Q: The target is an iron-binding protein from Paenibacillaceae.

Target sequence: MSKVKITKYDEGPFVIQGSFELVDGSGNTFQTSDTIAVCRCGQSKTQPFCDATHKTCGFREASSAQ

Starting antibody Fv, numbered sequentially along each chain: VH: QVQLQQSGAELMNPGASVKISCKSTGYIRGFSSTEWVKQRPGHGLEWMGEIYPPIGLTNHNEKFKGKAIFTADASSNTAYMELSSLTSEDSAVYYCARESTRRGVLETYWGQGTLVTVSA VL: DVLMTQTPLSLPVSLGDQASISCRSSQTLQSRYGQNLLEWYLQKPGQSPKLLIYKASTRASGVPDRVSGSGSGTDFTLKISRVEAEDLGVYYCFQTVSIPSTFGGGTKLEIK

Predicted complex (target, then binder):
Amino acid sequence: MSKVKITKYDEGPFVIQGSFELVDGSGNTFQTSDTIAVCRCGQSKTQPFCDATHKTCGFREASSAQ
Amino acid sequence: QVQLQQSGAELMNPGASVKISCKSTGYIRGFSSTEWVKQRPGHGLEWMGEIYPPIGLTNHNEKFKGKAIFTADASSNTAYMELSSLTSEDSAVYYCARESTRRGVLETYWGQGTLVTVSA
Amino acid sequence: DVLMTQTPLSLPVSLGDQASISCRSSQTLQSRYGQNLLEWYLQKPGQSPKLLIYKASTRASGVPDRVSGSGSGTDFTLKISRVEAEDLGVYYCFQTVSIPSTFGGGTKLEIK
Repeated sequence: MSKVKITKYDEGPFVIQGSFELVDGSGNTFQTSDTIAVCRCGQSKTQPFCDATHKTCGFREASSAQ
Repeated sequence: QVQLQQSGAELMNPGASVKISCKSTGYIRGFSSTEWVKQRPGHGLEWMGEIYPPIGLTNHNEKFKGKAIFTADASSNTAYMELSSLTSEDSAVYYCARESTRRGVLETYWGQGTLVTVSA
Repeated sequence: DVLMTQTPLSLPVSLGDQASISCRSSQTLQSRYGQNLLEWYLQKPGQSPKLLIYKASTRASGVPDRVSGSGSGTDFTLKISRVEAEDLGVYYCFQTVSIPSTFGGGTKLEIK
């Protein structure tokens, strides 16, 4: 089974690629494709999914894997 | 190094449709869209909208909803804009551009532009 | 939509002059993180636009230090301390704080 790839973009979303389920805290499954972007800025109007608000809100975050 | 290469100039009849391509080569750091910009002769720049290819998210300038459709093929790193029901007001140079931000540094890349001429 | 108003529309100069270009927005360009999401572009004749300044005052890579941006909120200025021939063309301000992103109407910097 190949790994799901989750990419953390600086000043942007998590992008999730592969075969996965996205589930809410009650166990209900979101409808998703095999590539999605998950909001990290907290300001998307379509939570939990990215709508590009990270760009318009000026979201600031940078980090690198060690 | 990053390059955006657009398809060549188009001479079109009124009422036709045209599809412009924008191919990215090289590595672009960060999460970025392909944006489309219109420039009529003697006019300034006008932002038309954007597409984020991996997820298919689009944002439009409302002025161009119904005129422009944005699509992309992530496997070929190519974005497309289709213009429909062409009129003389659609005669312009169309640019694609990409912006990415990483650690607060903004980088931008622009295509060379595609001239669309709609005959009278 | 955020209206971006540039003045002047045309700015004739002699080489070596200081040039100053104004951009005013119809609403604040300051993001919730305190950044001013205002960019300046130069389009030379026959070329694609080139980024000069982002976040109102940060120079893009390769832009000489004689080119500077300032301002906040709704009022922004681009200055060129000593105009050279390579500075000629049309300057545009551009906001990314609101969709649709919008350009100013342009300022043509030209030799008198």

A: All structures and effects here are model-based predictions, and none has been tested experimentally.

Q: What do VL R32H, Q35E and V97Y do together?

A: They are expected to hurt. VL H32 loses arginine's hydrogen bond to target Q43, while VL E35 gains a salt bridge with target R60 but leaves G58. VL position 97 only grazes target T56 either way. The new charge pair apparently cannot offset the losses.

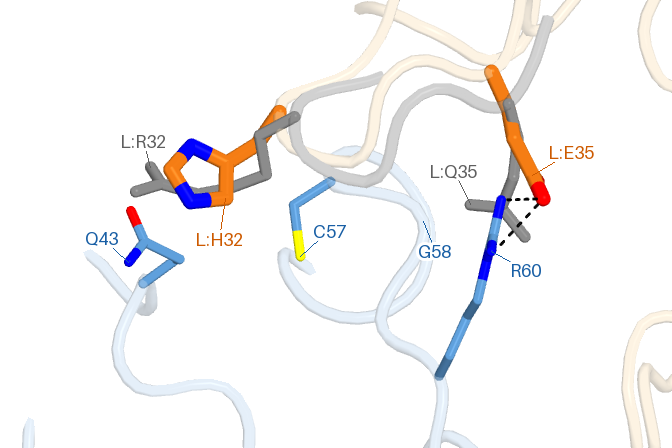
VL Q35E and R32H near target Q43, C57, G58 and R60, with old side chains gray, new ones orange and the target blue. Here and below, any dashes link polar atoms that lie close in one sampled model; a bond that most other predictions lack is treated as absent in the text.

Q: What about VH L57F with G104K?

A: This pair is computed to be unfavorable relative to the start. In CDR-H2, leucine touches target D51 and A52, but phenylalanine keeps only D51. In CDR-H3, lysine reaches target A62 but loses glycine's backbone hydrogen bond to E11.

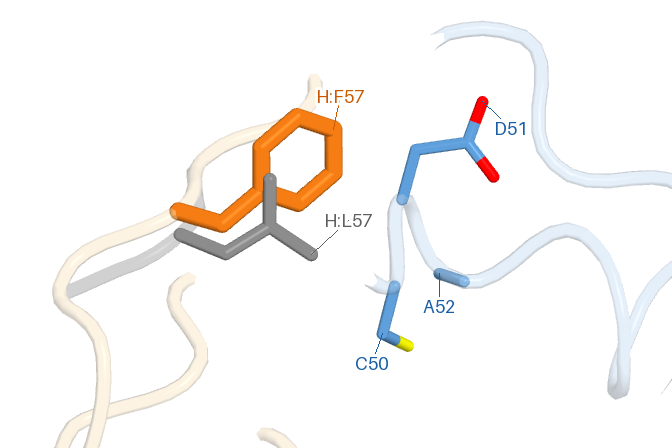
VH L57F beside target C50, D51 and A52.

Q: And VH R102G with VL S31I?

A: The mutant is predicted to be harmful. VH R102 has little contact to lose. VL I31 rests against target T56 but lacks serine's hydroxyl, which bonds to the C57 backbone. The salt bridge from VH E35 to target K55 also disappears, which may contribute.

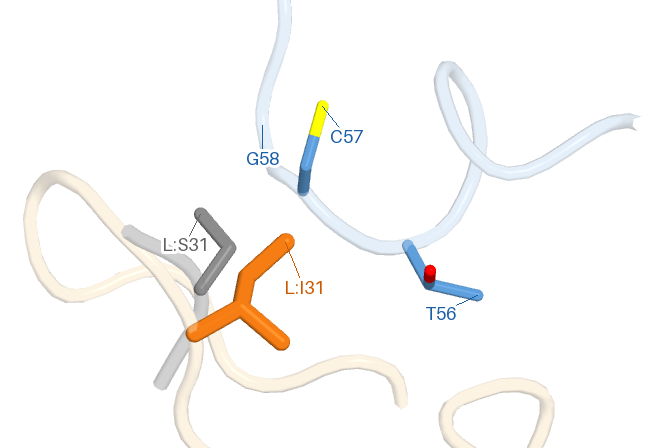
VL S31I beside target T56, C57 and G58.

Q: How do VH R102Y, VL R32S and VL Y33W fare?

A: They are predicted to stabilize the complex, giving the best design so far. VH Y102 packs against target D10, which arginine only brushes. In CDR-L1, VL S32 preserves the hydrogen bond to target Q43. VL W33 extends tyrosine's coverage of the target's C57–F59 stretch to R60 and adds a backbone hydrogen bond with C57. The larger ring plausibly helps, though the credit is shared.

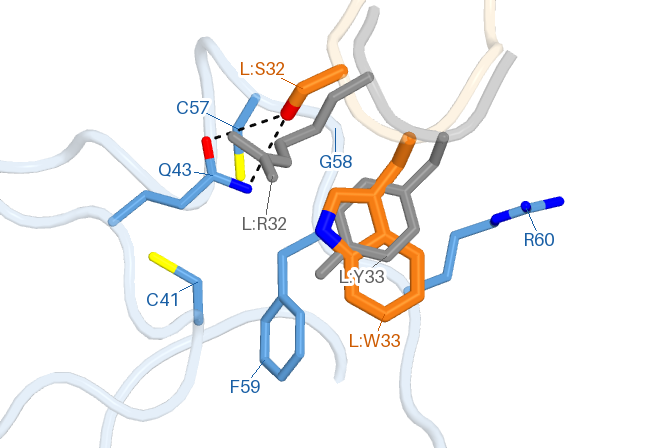
VL Y33W and R32S near target Q43 and C57–R60.

Q: On that design, what do VH F31T and T101N do?

A: They are expected to hurt badly, and no reliable bound structure emerges. VH F31, in CDR-H1, lies against target Y9, P13, V15 and H54, and VH T101 touches target E11. Threonine is probably too small and polar to replace the ring on that largely hydrophobic patch.

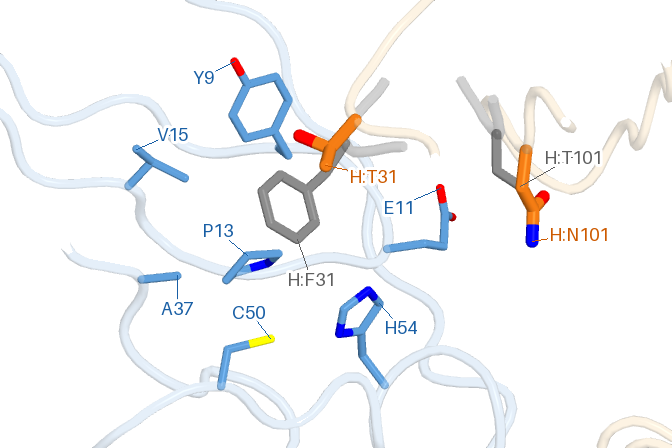
VH F31T and T101N near target Y9, E11, P13, V15 and H54.

Q: What about VH I55V with R103K?

A: These conservative changes are predicted to be neutral and are not kept. Valine holds target T35 and I36 but no longer reaches A37. Lysine retains the backbone bond to target D10 and loses the bond to S64. A new salt bridge between VL K55 and target E11 may compensate.

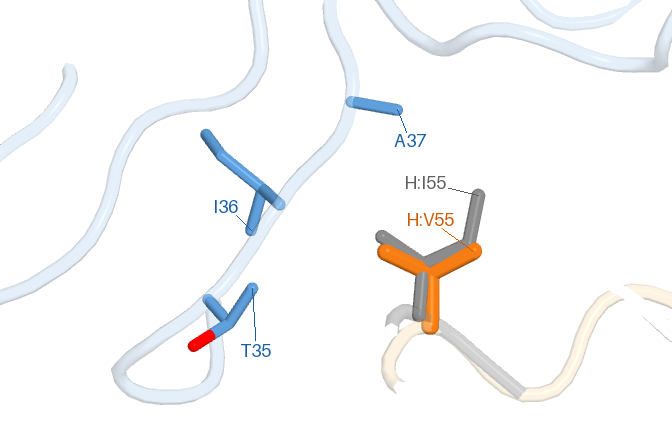
VH I55V beside target T35, I36 and A37.

Q: And VH R103N with G104I?

A: The pair is computed to be favorable and becomes the best design so far. Isoleucine packs against target A62, adding nonpolar contact that glycine cannot supply. Asparagine keeps the backbone bond to target D10, while VH Y102 leaves D10 and takes over the hydrogen bond to S64. VL K55 also pairs with target E11.

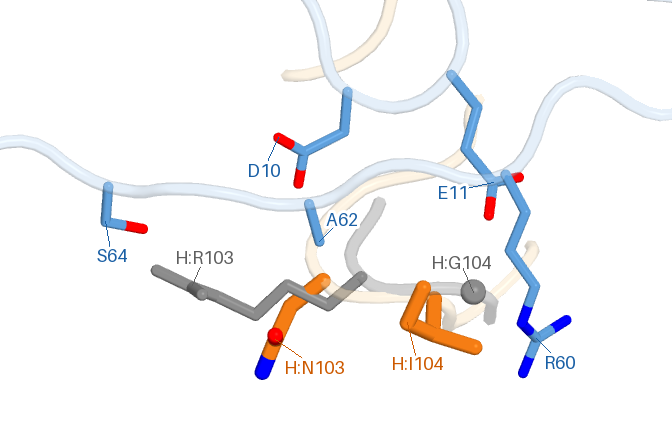
VH R103N and G104I near target D10, E11, R60, A62 and S64.

Q: What follows from adding VH Y52W, L57E and Y102P?

A: They are predicted to be strongly deleterious, leaving no trustworthy binding mode. VH Y52 and L57 normally meet target A52, with the leucine also touching D51. Tryptophan may crowd that spot, and glutamate may repel D51. Proline cannot make VH Y102's side-chain bond to target S64.

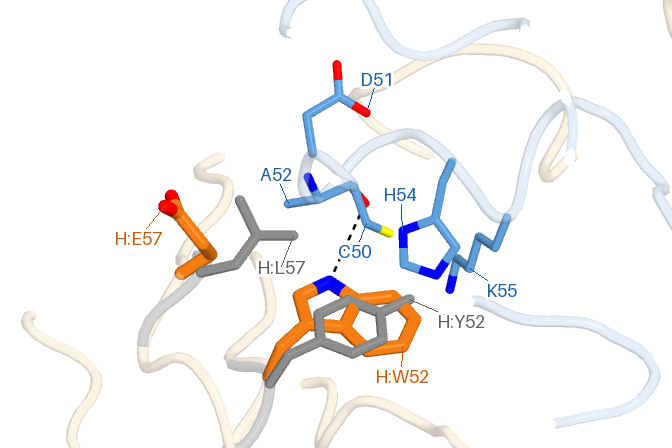
VH Y52W and L57E near target D51, A52 and K55.

Q: How about VL W33T with L37N?

A: This is predicted to destabilize the complex. Threonine gains hydrogen bonds to the backbone of target C57 and G58 but gives up packing against C57, F59 and R60. Asparagine trades leucine's packing on target T56 and G58 for bonds to the K55 and T56 backbone. Water competes for such bonds, so nonpolar coverage may be worth more here.

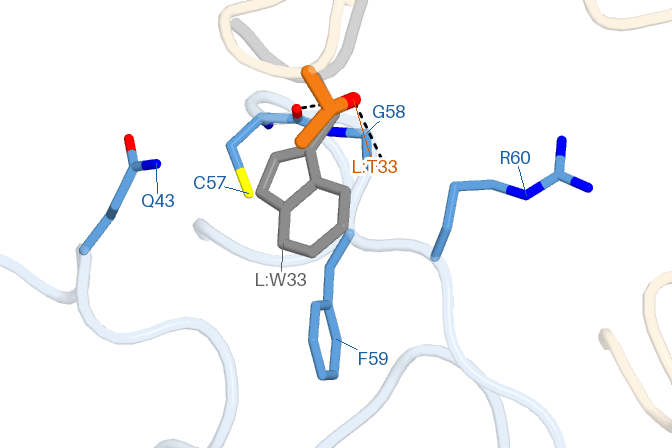
VL W33T beside target C57–R60.

Q: What about VH E50W with VL T96L and V97H?

A: The combination is computed to be highly unfavorable. Tryptophan touches target A52 but removes VH E50's salt bridge with target K55, and neighboring VH residues lose some packing. Both CDR-L3 positions remain marginal contacts, so the lost charge pair and added bulk at VH position 50 are the likeliest causes.

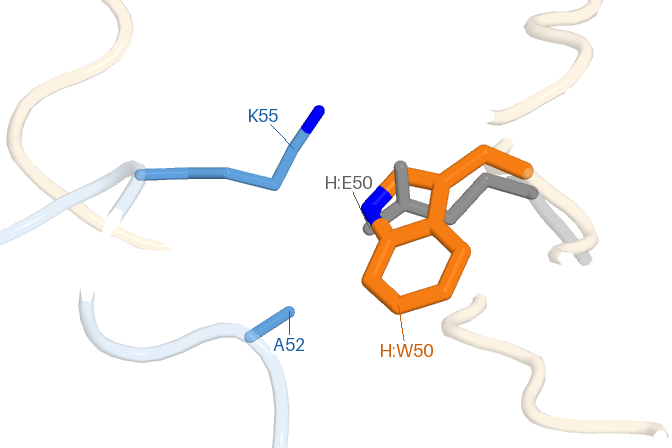
VH E50W beside target A52 and K55.

Q: And VH F31P with VL L37I?

A: They are expected to hurt severely, with no dependable complex to inspect. Proline removes the ring that covers target Y9, P13, V15 and H54, and it restricts the loop's backbone. Isoleucine looks like the milder change, though its branching could disturb leucine's fit against target T56 and G58.

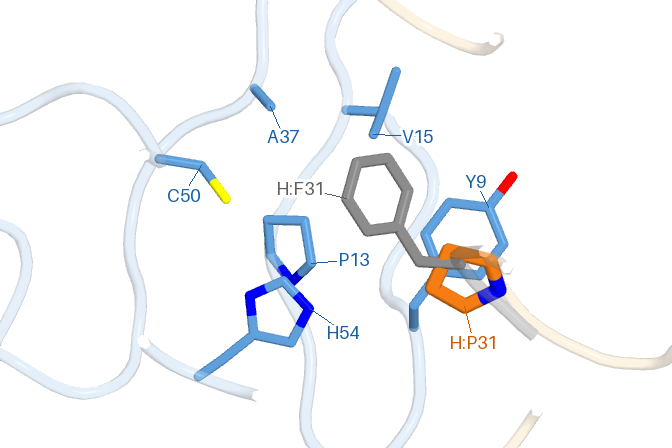
VH F31P near target Y9, P13, V15 and H54.

Q: What if VH I104G and VL W33Y restore those starting residues?

A: Reverting both is predicted to be harmful. Glycine gives up the packing against target A62. Tyrosine keeps the backbone bond with target C57 but falls short of R60. This suggests that at least one of the larger side chains matters.

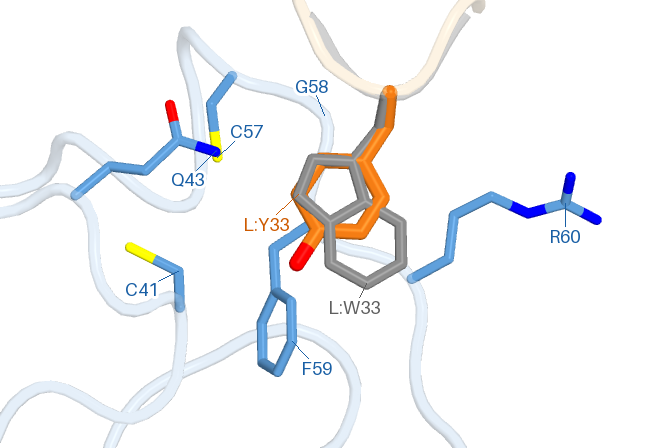
VL W33Y beside target C57–R60.

Q: How do VL S32R and Q35A fare?

A: They are expected to hurt. Arginine keeps the hydrogen bond to target Q43 and adds contact with Q43 and C57. Alanine, however, loses glutamine's packing against target G58 and its bond to that backbone, which may outweigh the gain.

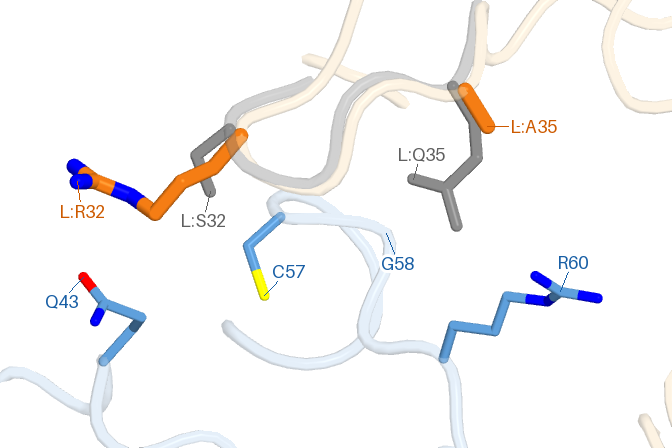
VL S32R and Q35A near target Q43, C57, G58 and R60.

Q: What about VH L57F, this time with VL S98P?

A: The mutant is predicted to be strongly deleterious. Phenylalanine again keeps target D51 and loses A52, while proline loses serine's faint touch on target T56. These small losses do not explain so large an effect; proline may distort CDR-L3.

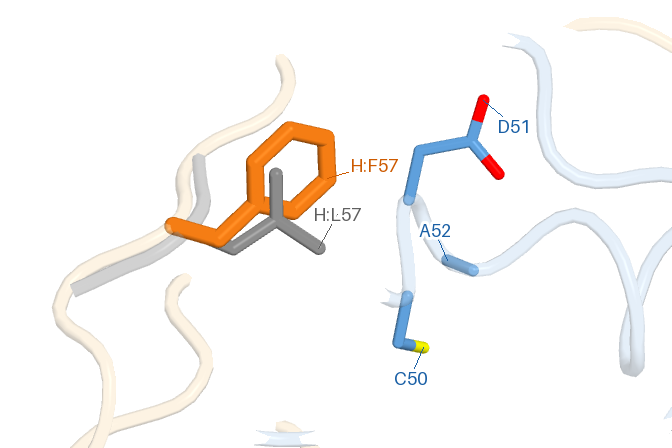
VH L57F next to target C50, D51 and A52.

Q: And VH N59H with VL S31G?

A: This pair is predicted to be beneficial and becomes the best design so far. The contacts offer little explanation. Histidine, like asparagine, only skims target D51 and A52, and glycine loses serine's hydrogen bond to target C57. Neighboring VL S32 gains a backbone bond with C57, so glycine's flexibility may let the loop settle differently.

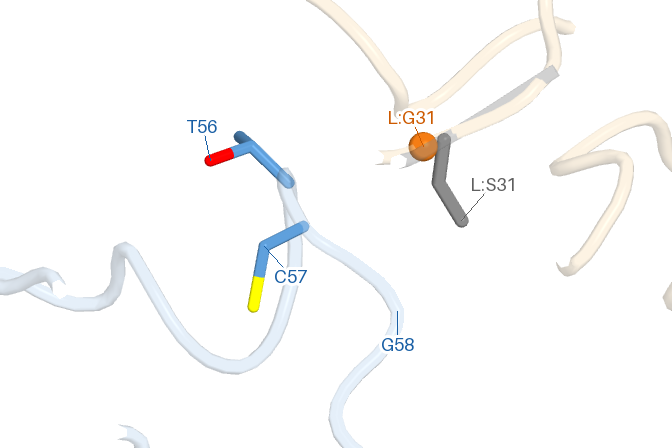
VL S31G beside target T56, C57 and G58.

Q: What do VH F31R, T101I and I104L do to that design?

A: They are computed to be very unfavorable, and no credible bound arrangement remains. Arginine brings a charge to the patch formed by target Y9, P13, V15 and H54. The other changes reshape side chains that meet target E11, R60 and A62, so the blame cannot be separated.

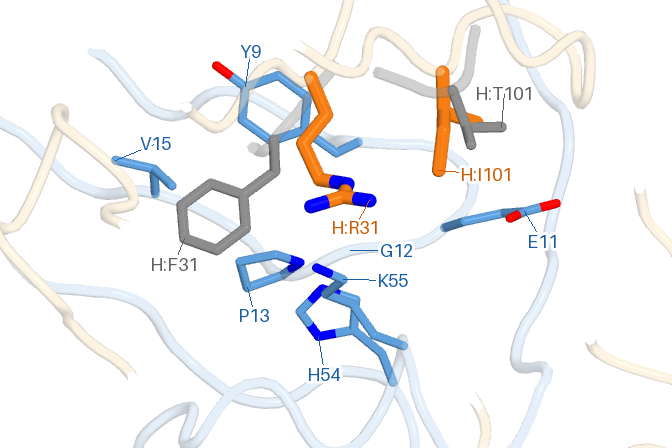
VH F31R and T101I near target Y9, E11, P13, V15 and H54.

Q: Which design is best overall?

A: It carries VH N59H, R102Y, R103N and G104I with VL S31G, R32S and Y33W. Together these are expected to help greatly relative to the start, and the interface is confidently modelled.

Final sequence: VH: QVQLQQSGAELMNPGASVKISCKSTGYIRGFSSTEWVKQRPGHGLEWMGEIYPPIGLTHHNEKFKGKAIFTADASSNTAYMELSSLTSEDSAVYYCARESTYNIVLETYWGQGTLVTVSA VL: DVLMTQTPLSLPVSLGDQASISCRSSQTLQGSWGQNLLEWYLQKPGQSPKLLIYKASTRASGVPDRVSGSGSGTDFTLKISRVEAEDLGVYYCFQTVSIPSTFGGGTKLEIK

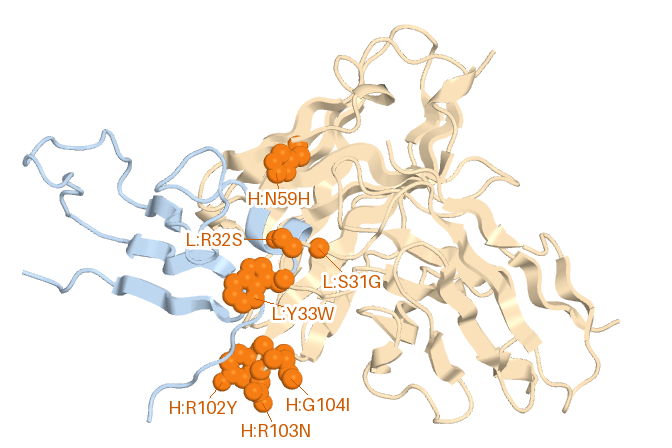
The final complex, with the target pale blue, the binder pale orange and changed side chains as orange spheres.

Q: What does this target want from a binder?

A: The predictions favor an aromatic ring at VH position 31 against target Y9, P13, V15 and H54, and glutamates at VH 35 and 50 paired with target K55. They favor tryptophan at VL 33 along target C57–R60, with small residues at VL 31 and 32 and backbone bonds to C57. Aliphatic side chains suit VH 104 against target R60 and A62, VH 55 against I36 and A37, and VL 37 against T56 and G58.

They argue against replacing VH F31 or E50, putting phenylalanine or glutamate at VH 57, introducing prolines into the binding loops, or trading CDR-L1 packing for polar contacts. Every mutant combines changes, so these preferences for individual positions remain inferences.